# Tuning an antibody Fv against a DUF1036 protein

An arginine on one helix was the landmark of this site, lying between acidic and greasy side chains from the two antibody chains. The target was a DUF1036 domain-containing protein from Mesorhizobium sp. All structures and binding outcomes here were computed, and none came from an assay.

Target sequence: MKSLLAATVVIAAPAWADDTSAAVTKPIFGCTDLAIFRDGVRLLEENDVEALKKLIRGNKCHSFQIGEKTFLRYISEDALYACVRPVGEPDCFWTFPDLTVK

Starting Fv: VH: QVKLQQSGAEFVKAGASVKLSCKTSGYSFTKQIVHWVKQSPGQGLEWIGEILVEHDDTNYNQKFKGKATLTVDKSSSTAYMHLNSLTSEDSAVYYCTSPKNLVWSWGQGTTVTVSS VL: DIELTQSPLSLPVSLGDQASISCTSSQSYVLSNGNSQLHWYLQKPGQSPKLLIYTVSNRLSGVPDRFSGSGSGTDFTLKISRVEAADLGIYFCSQYPSLRLTFGGGTKLEIK

Numbering is sequential along each chain. That arginine, target R38, formed salt bridges with heavy E50 and D57 and lay against heavy L52 and light L99. Nearby, heavy CDR-H3 ran along the target loop from E77 to L80, while light CDR-L1 reached target F96 and D98. A script chose the edits, and each trial was built on and compared with the best design so far, called the reference.

## Trial 1

The edits were heavy E50D and N59T with light S98R and L99I. Heavy E50 had paired with target R38, and heavy N59 had rested on R42. Light S98 had hydrogen-bonded to target E45, and light L99 had packed against R38, V41 and Y81.

Against the reference, the set was predicted to make a far poorer binder. No reliable pose emerged. A shorter acid might fall short of R38, but no single edit could be blamed.

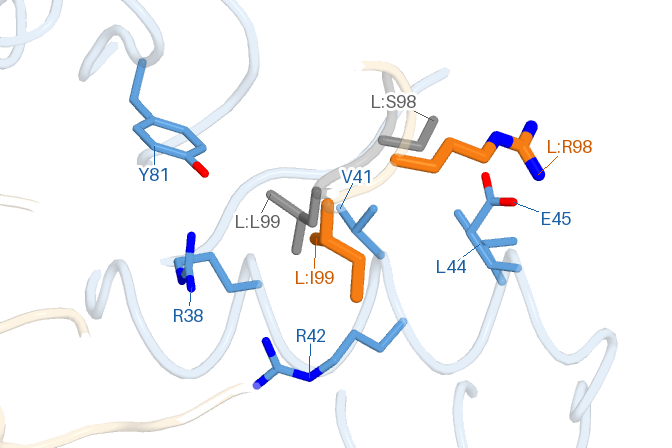
Light L99I and S98R, laid onto the earlier pose, with old side chains gray, new ones orange and target R38, V41, R42, L44, E45 and Y81 blue. Each close-up shows one of several predicted models, with close polar atoms joined by dashes; the description keeps to bonds found in a majority of the models.

## Trial 2

Heavy L52I came with light L99M. Both leucines had touched target R38, the heavy one also meeting L34 and the light one V41 and Y81.

Put simply, the pair was predicted to stick much less tightly, and the Fv could not be placed with confidence. Both replacements were hydrophobic, suggesting that shape mattered at one or both positions.

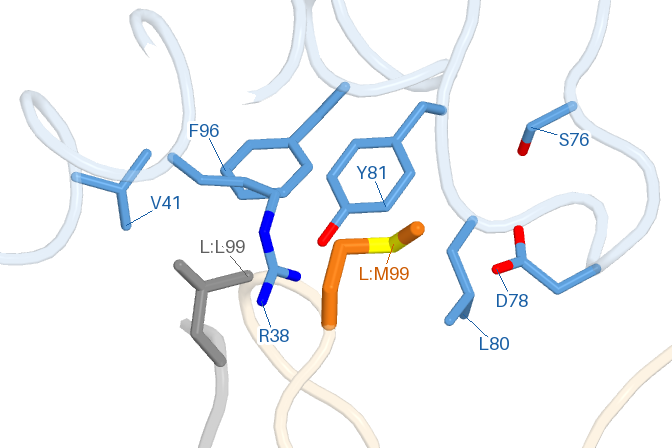
Light L99M, laid onto the earlier pose, near target R38, V41, Y81 and F96.

## Trial 3

Light L99I was tried alone, changing the leucine that lay against target R38, V41 and Y81.

Predicted affinity declined steeply from the reference, again without a dependable pose. Isoleucine branches closer to the backbone than leucine, and probably fitted less well in this setting. This edit could have sufficed to sink trial 1.

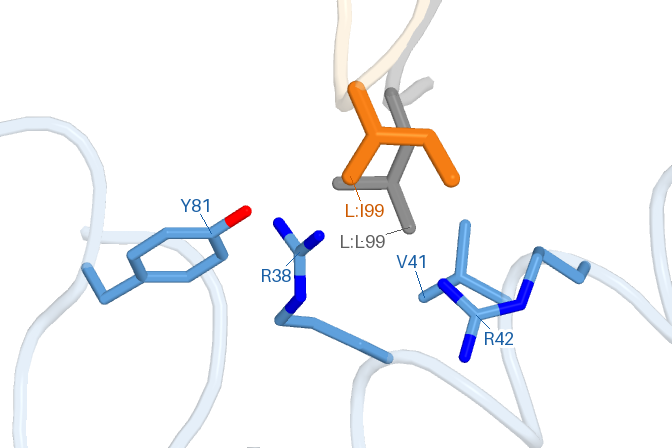
Light L99I, laid onto the earlier pose, with target R38, V41, R42 and Y81.

## Trial 4

Heavy D57E was paired with light S32R. The aspartate had bridged target R38 and R42, touched A35 and sat near the like-charged D39. The serine had only grazed target F96 and D98.

This variant's computed binding was much weaker than the reference's, and its pose was uncertain. The longer acid may have misplaced its charge, or the arginine may have crowded CDR-L1.

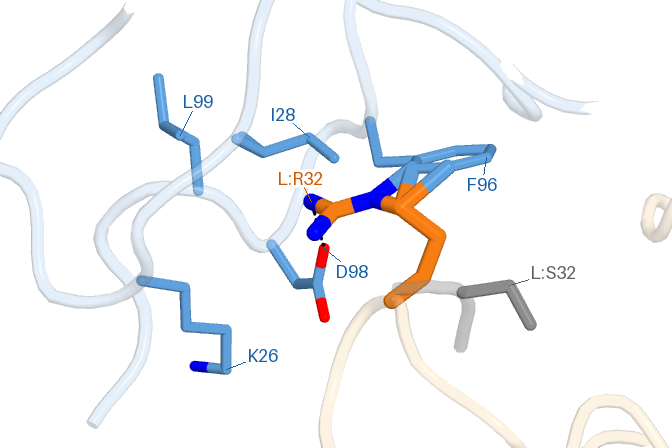
Light S32R near target K26, I28, F96, D98 and L99.

## Trial 5

The edits were heavy H55Y, where histidine had rested on target A35, and light G34M, where glycine had made no lasting contact.

Together they improved predicted binding, and both entered the reference. Heavy Y55 spread across target D33, L34 and A35, while the light M34 backbone hydrogen-bonded to D98. The larger ring plausibly covered more of the helix's end, though either edit could have supplied the gain.

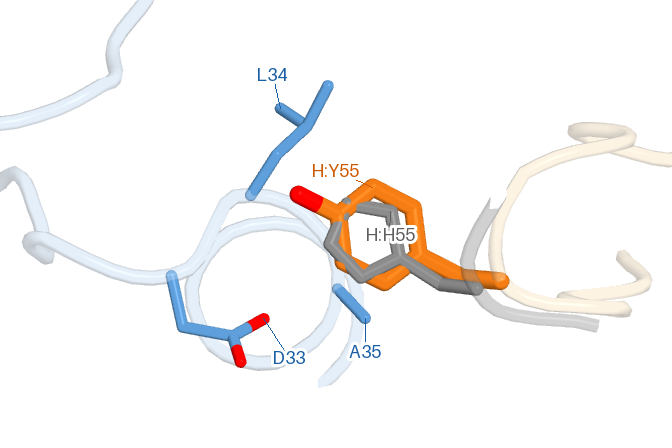
Heavy H55Y beside target D33, L34 and A35.

## Trial 6

Heavy Y55K replaced the ring lying over target D33, L34 and A35. Light S98D replaced a serine that now only brushed target V41, E45 and F96.

The pair was predicted to leave a poorer binder than the reference. Heavy K55 formed a salt bridge with target D33 and kept A35, but lost L34. Light D98 pressed against the like-charged target E45, which also gained a salt bridge from light R100. Repulsion or lost packing may have outweighed the new ion pairs.

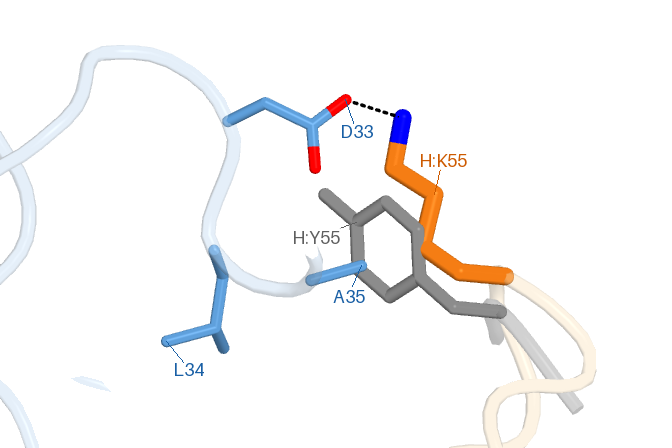
Heavy Y55K with target D33, L34 and A35.

## Trial 7

Heavy K31Y and L102V joined light Y96H and L99M. Heavy K31 had touched target E77, and heavy L102 had packed on A79 and L80 while bonding backbone to backbone with D78. Light Y96 had leaned on target L80, and light L99 on R38, V41, R42 and Y81.

The modelled Fv stuck far less tightly and had no trustworthy pose. Light L99M, shared with trial 2, was a suspect but was never tested alone.

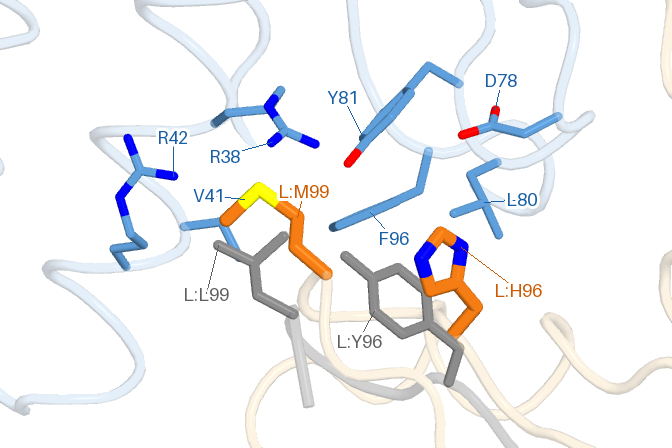
Light L99M and Y96H among target R38, V41, L80 and Y81.

## Trial 8

Heavy P99A came with light Y29F, N33Y and M34G. The proline had packed on target D78. Light Y29 had lacked a steady contact, N33 had skimmed target D98, and the M34 backbone had bonded to it.

Predicted affinity showed no real departure from the reference, which was retained. Light Y33 packed on target K26, I28 and F96 and bonded to the P27 backbone. The light F29 backbone bonded to target E45, and light N35 took over the bond to D98. However, light L31 left target F96 and heavy A99 loosened from D78, so gains and losses perhaps cancelled.

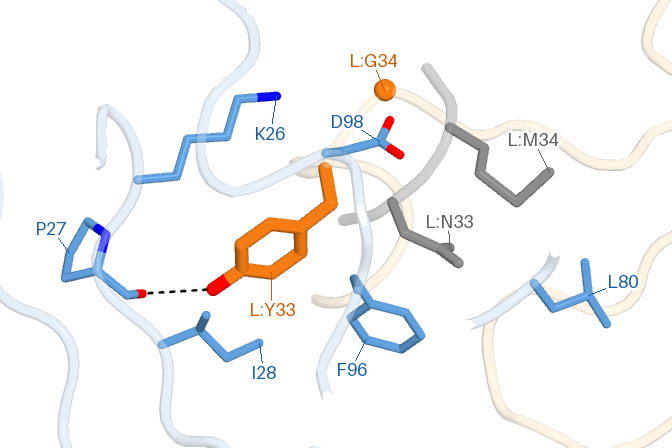
Light N33Y and M34G near target K26, P27, I28, F96 and D98.

## Trial 9

The edits were heavy I33T, P99A and L102A with light P97A. Heavy I33 had grazed target R38, D78 and Y81, and heavy P99 had packed on D78. Heavy L102 had covered target A79 and L80 and held the backbone bond to D78. Light P97 had no steady contact.

This variant's predicted binding was stronger, and it became the reference. Heavy A99 still packed on target D78, and heavy A102 kept the backbone bond without the leucine's packing. Heavy T33 only brushed D78, light A97 stayed clear, and heavy N59 eased off target R42. Smaller residues may have let the loops settle, but the contacts did not explain the gain.

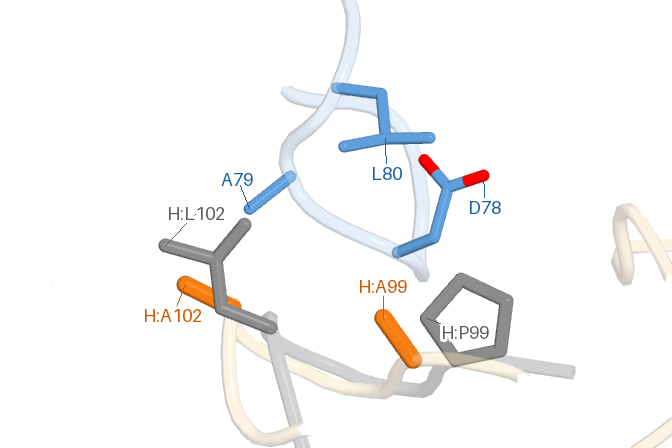
Heavy L102A and P99A along target D78, A79 and L80.

## Trial 10

Heavy D57E accompanied light N33H, S98R and L99F. Heavy D57 had bridged target R38 and R42. Light N33 had touched target K26 and D98, light S98 had skimmed V41, E45 and F96, and light L99 had nestled among R38, V41, Y81 and F96.

The combination greatly worsened predicted binding and gave no convincing pose. Phenylalanine may have been too bulky there, although heavy D57E and light S98R had also appeared in earlier losses.

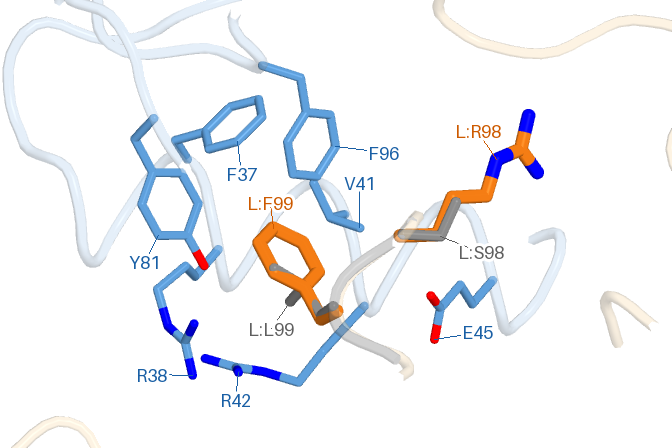
Light L99F and S98R, laid onto the earlier pose, near target R38, V41, E45, Y81 and F96.

## Trial 11

Heavy A99L enlarged the CDR-H3 residue packed against target D78.

The edit was predicted to make a far poorer binder than the reference. The leucine touched target D78 and L80, but heavy A102 lost its backbone bond to D78 and heavy W104 lost L80. Where compact proline and alanine had fitted, leucine seemingly wedged the loops apart.

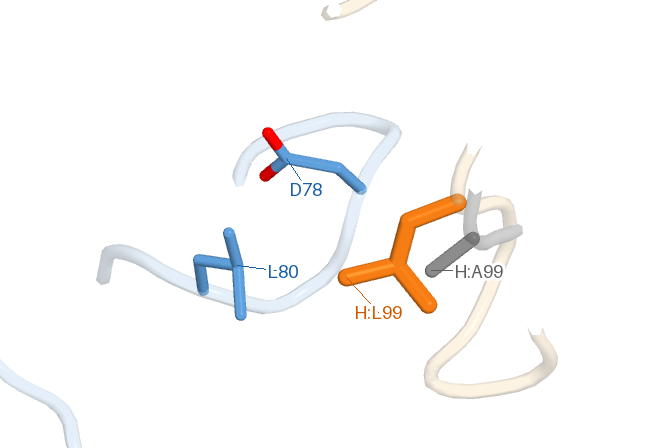
Heavy A99L beside target D78 and L80.

## Trial 12

Light Y29F removed the hydroxyl from a tyrosine that had only glanced off target E45.

The Fv was predicted to stick more tightly, and the edit joined the reference. Light F29 made no steady target contact, so any benefit was presumably indirect, perhaps through the shape of CDR-L1. In trial 8 its companions might have masked it.

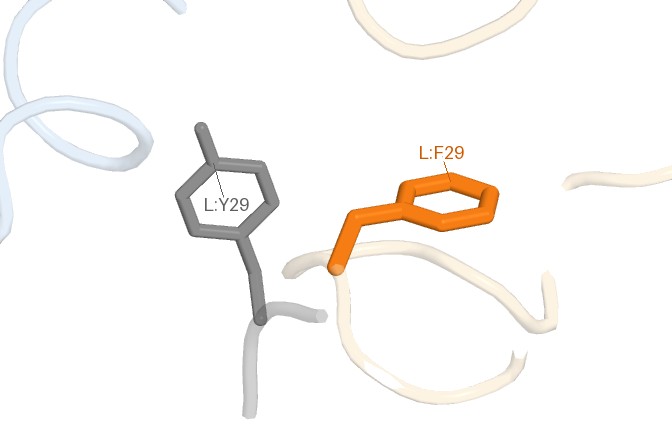
Light Y29F, with the old binder laid onto the new pose and no target residue close enough to draw.

## Trial 13

Heavy K31F came with light Y54E, Y96W and L99I. Heavy K31 had packed on target E77, and light Y54, in the framework, had grazed I11. Light Y96 had packed on target L80 and hydrogen-bonded to Y81, while light L99 had met R38, V41, Y81 and F96.

Computed affinity declined from the reference. Light W96 packed on target L80 and Y81 without the hydrogen bond, light I99 lost Y81, and light E54 made no steady contact. Heavy F31 and Y27 offered target E77 little packing, though heavy K100 gained a salt bridge to it and heavy T33 bonded to D78. A poorer fit around Y81 may have contributed. Unlike in trial 3, isoleucine permitted a pose, so its cost apparently depended on context.

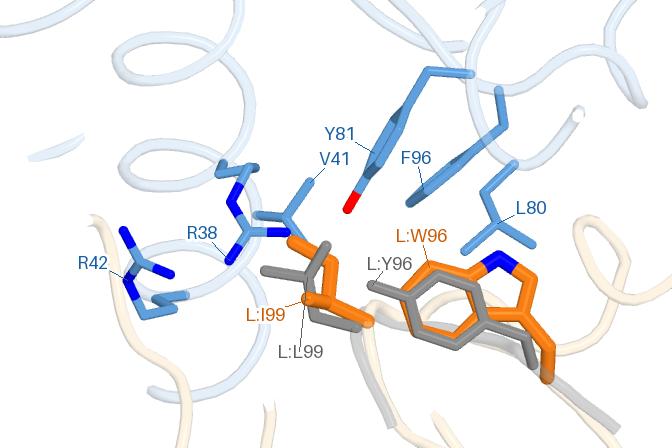
Light L99I and Y96W among target R38, V41, L80, Y81 and F96.

## Trial 14

The edits were heavy Y55H, D57Y and N59R with light N35L. Heavy Y55 had rested on target A35, heavy D57 had bridged R38 and R42, and heavy N59 had brushed both arginines. The light N35 backbone had bonded to target D98.

Modelled binding was much weaker than the reference's, with no settled pose. Removing an acid and adding an arginine beside the target's arginines was a likely cause, though not an isolated one.

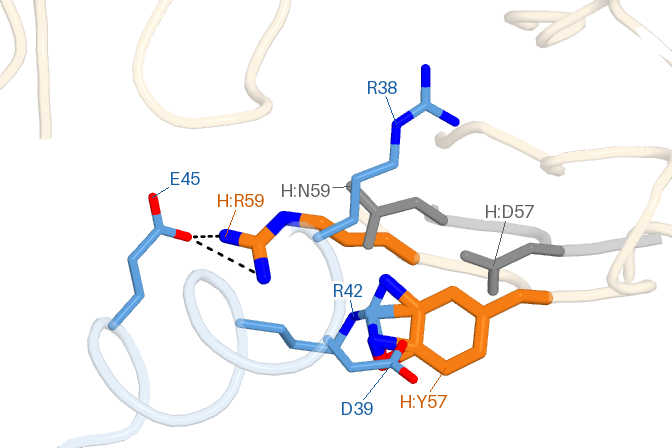
Heavy N59R and D57Y near target R38, D39, R42 and E45.

## Trial 15

Light Y96T replaced the tyrosine that packed on target L80 and hydrogen-bonded to Y81.

This edit sharply worsened predicted binding. Threonine scarcely reached target D78 and L80, and the pose shifted. Heavy A102 lost its bond to D78, heavy W104 left L80, and light N33 left K26. A new hydrogen bond from heavy Y27 to target E77 did not compensate. The tyrosine had probably braced both chains against the target.

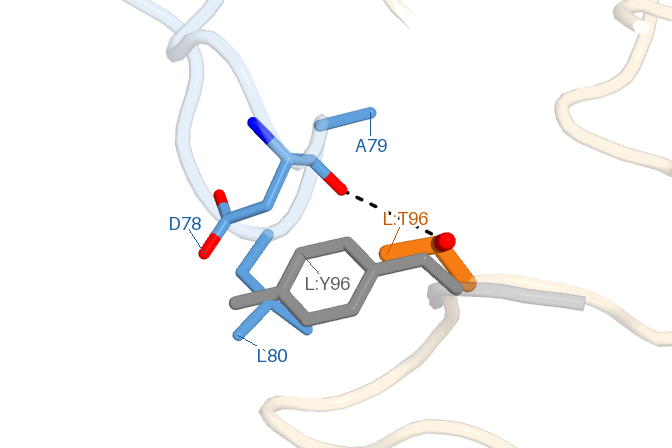
Light Y96T, with the old binder laid onto the new pose, near target D78, A79 and L80.

## What the target wanted

The best design came from trial 12 and carried heavy I33T, H55Y, P99A and L102A with light Y29F, G34M and P97A. It was predicted to bind far better than the start, with moderate confidence in its interface.

Final Fv: VH: QVKLQQSGAEFVKAGASVKLSCKTSGYSFTKQTVHWVKQSPGQGLEWIGEILVEYDDTNYNQKFKGKATLTVDKSSSTAYMHLNSLTSEDSAVYYCTSAKNAVWSWGQGTTVTVSS VL: DIELTQSPLSLPVSLGDQASISCTSSQSFVLSNMNSQLHWYLQKPGQSPKLLIYTVSNRLSGVPDRFSGSGSGTDFTLKISRVEAADLGIYFCSQYASLRLTFGGGTKLEIK

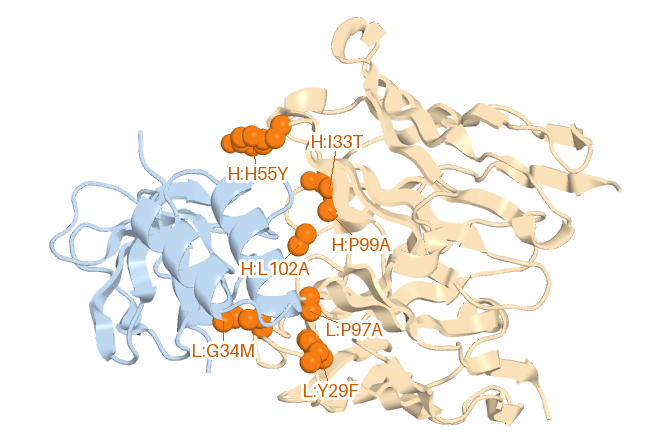
The final complex, with the target pale blue, the binder pale orange and side chains differing from the start as orange spheres.

The predictions favored acids facing the target's basic helix, with heavy E50 on R38 and heavy D57 on R38 and R42, and heavy L52 and Y55 covering L34 and A35. These positions were only ever edited in combinations, so their individual worth remained an inference.

Single edits gave firmer evidence. The predictions favored leucine at light 99 against target R38, V41, Y81 and F96, and tyrosine at light 96 to cover L80 and bond to Y81. They also favored a compact residue at heavy 99, which let CDR-H3 pair its backbone with target E77 and D78. In CDR-L1, phenylalanine was preferred at light 29, and the final loop laid light M34 on target I28 and F96 while N35 and S36 bonded to D98.

The models argued against bulk at heavy 99, a small residue at light 96, and even close substitutes for light L99. More tentatively, they disfavored positive charge facing target R38 and R42, or an acid facing E45.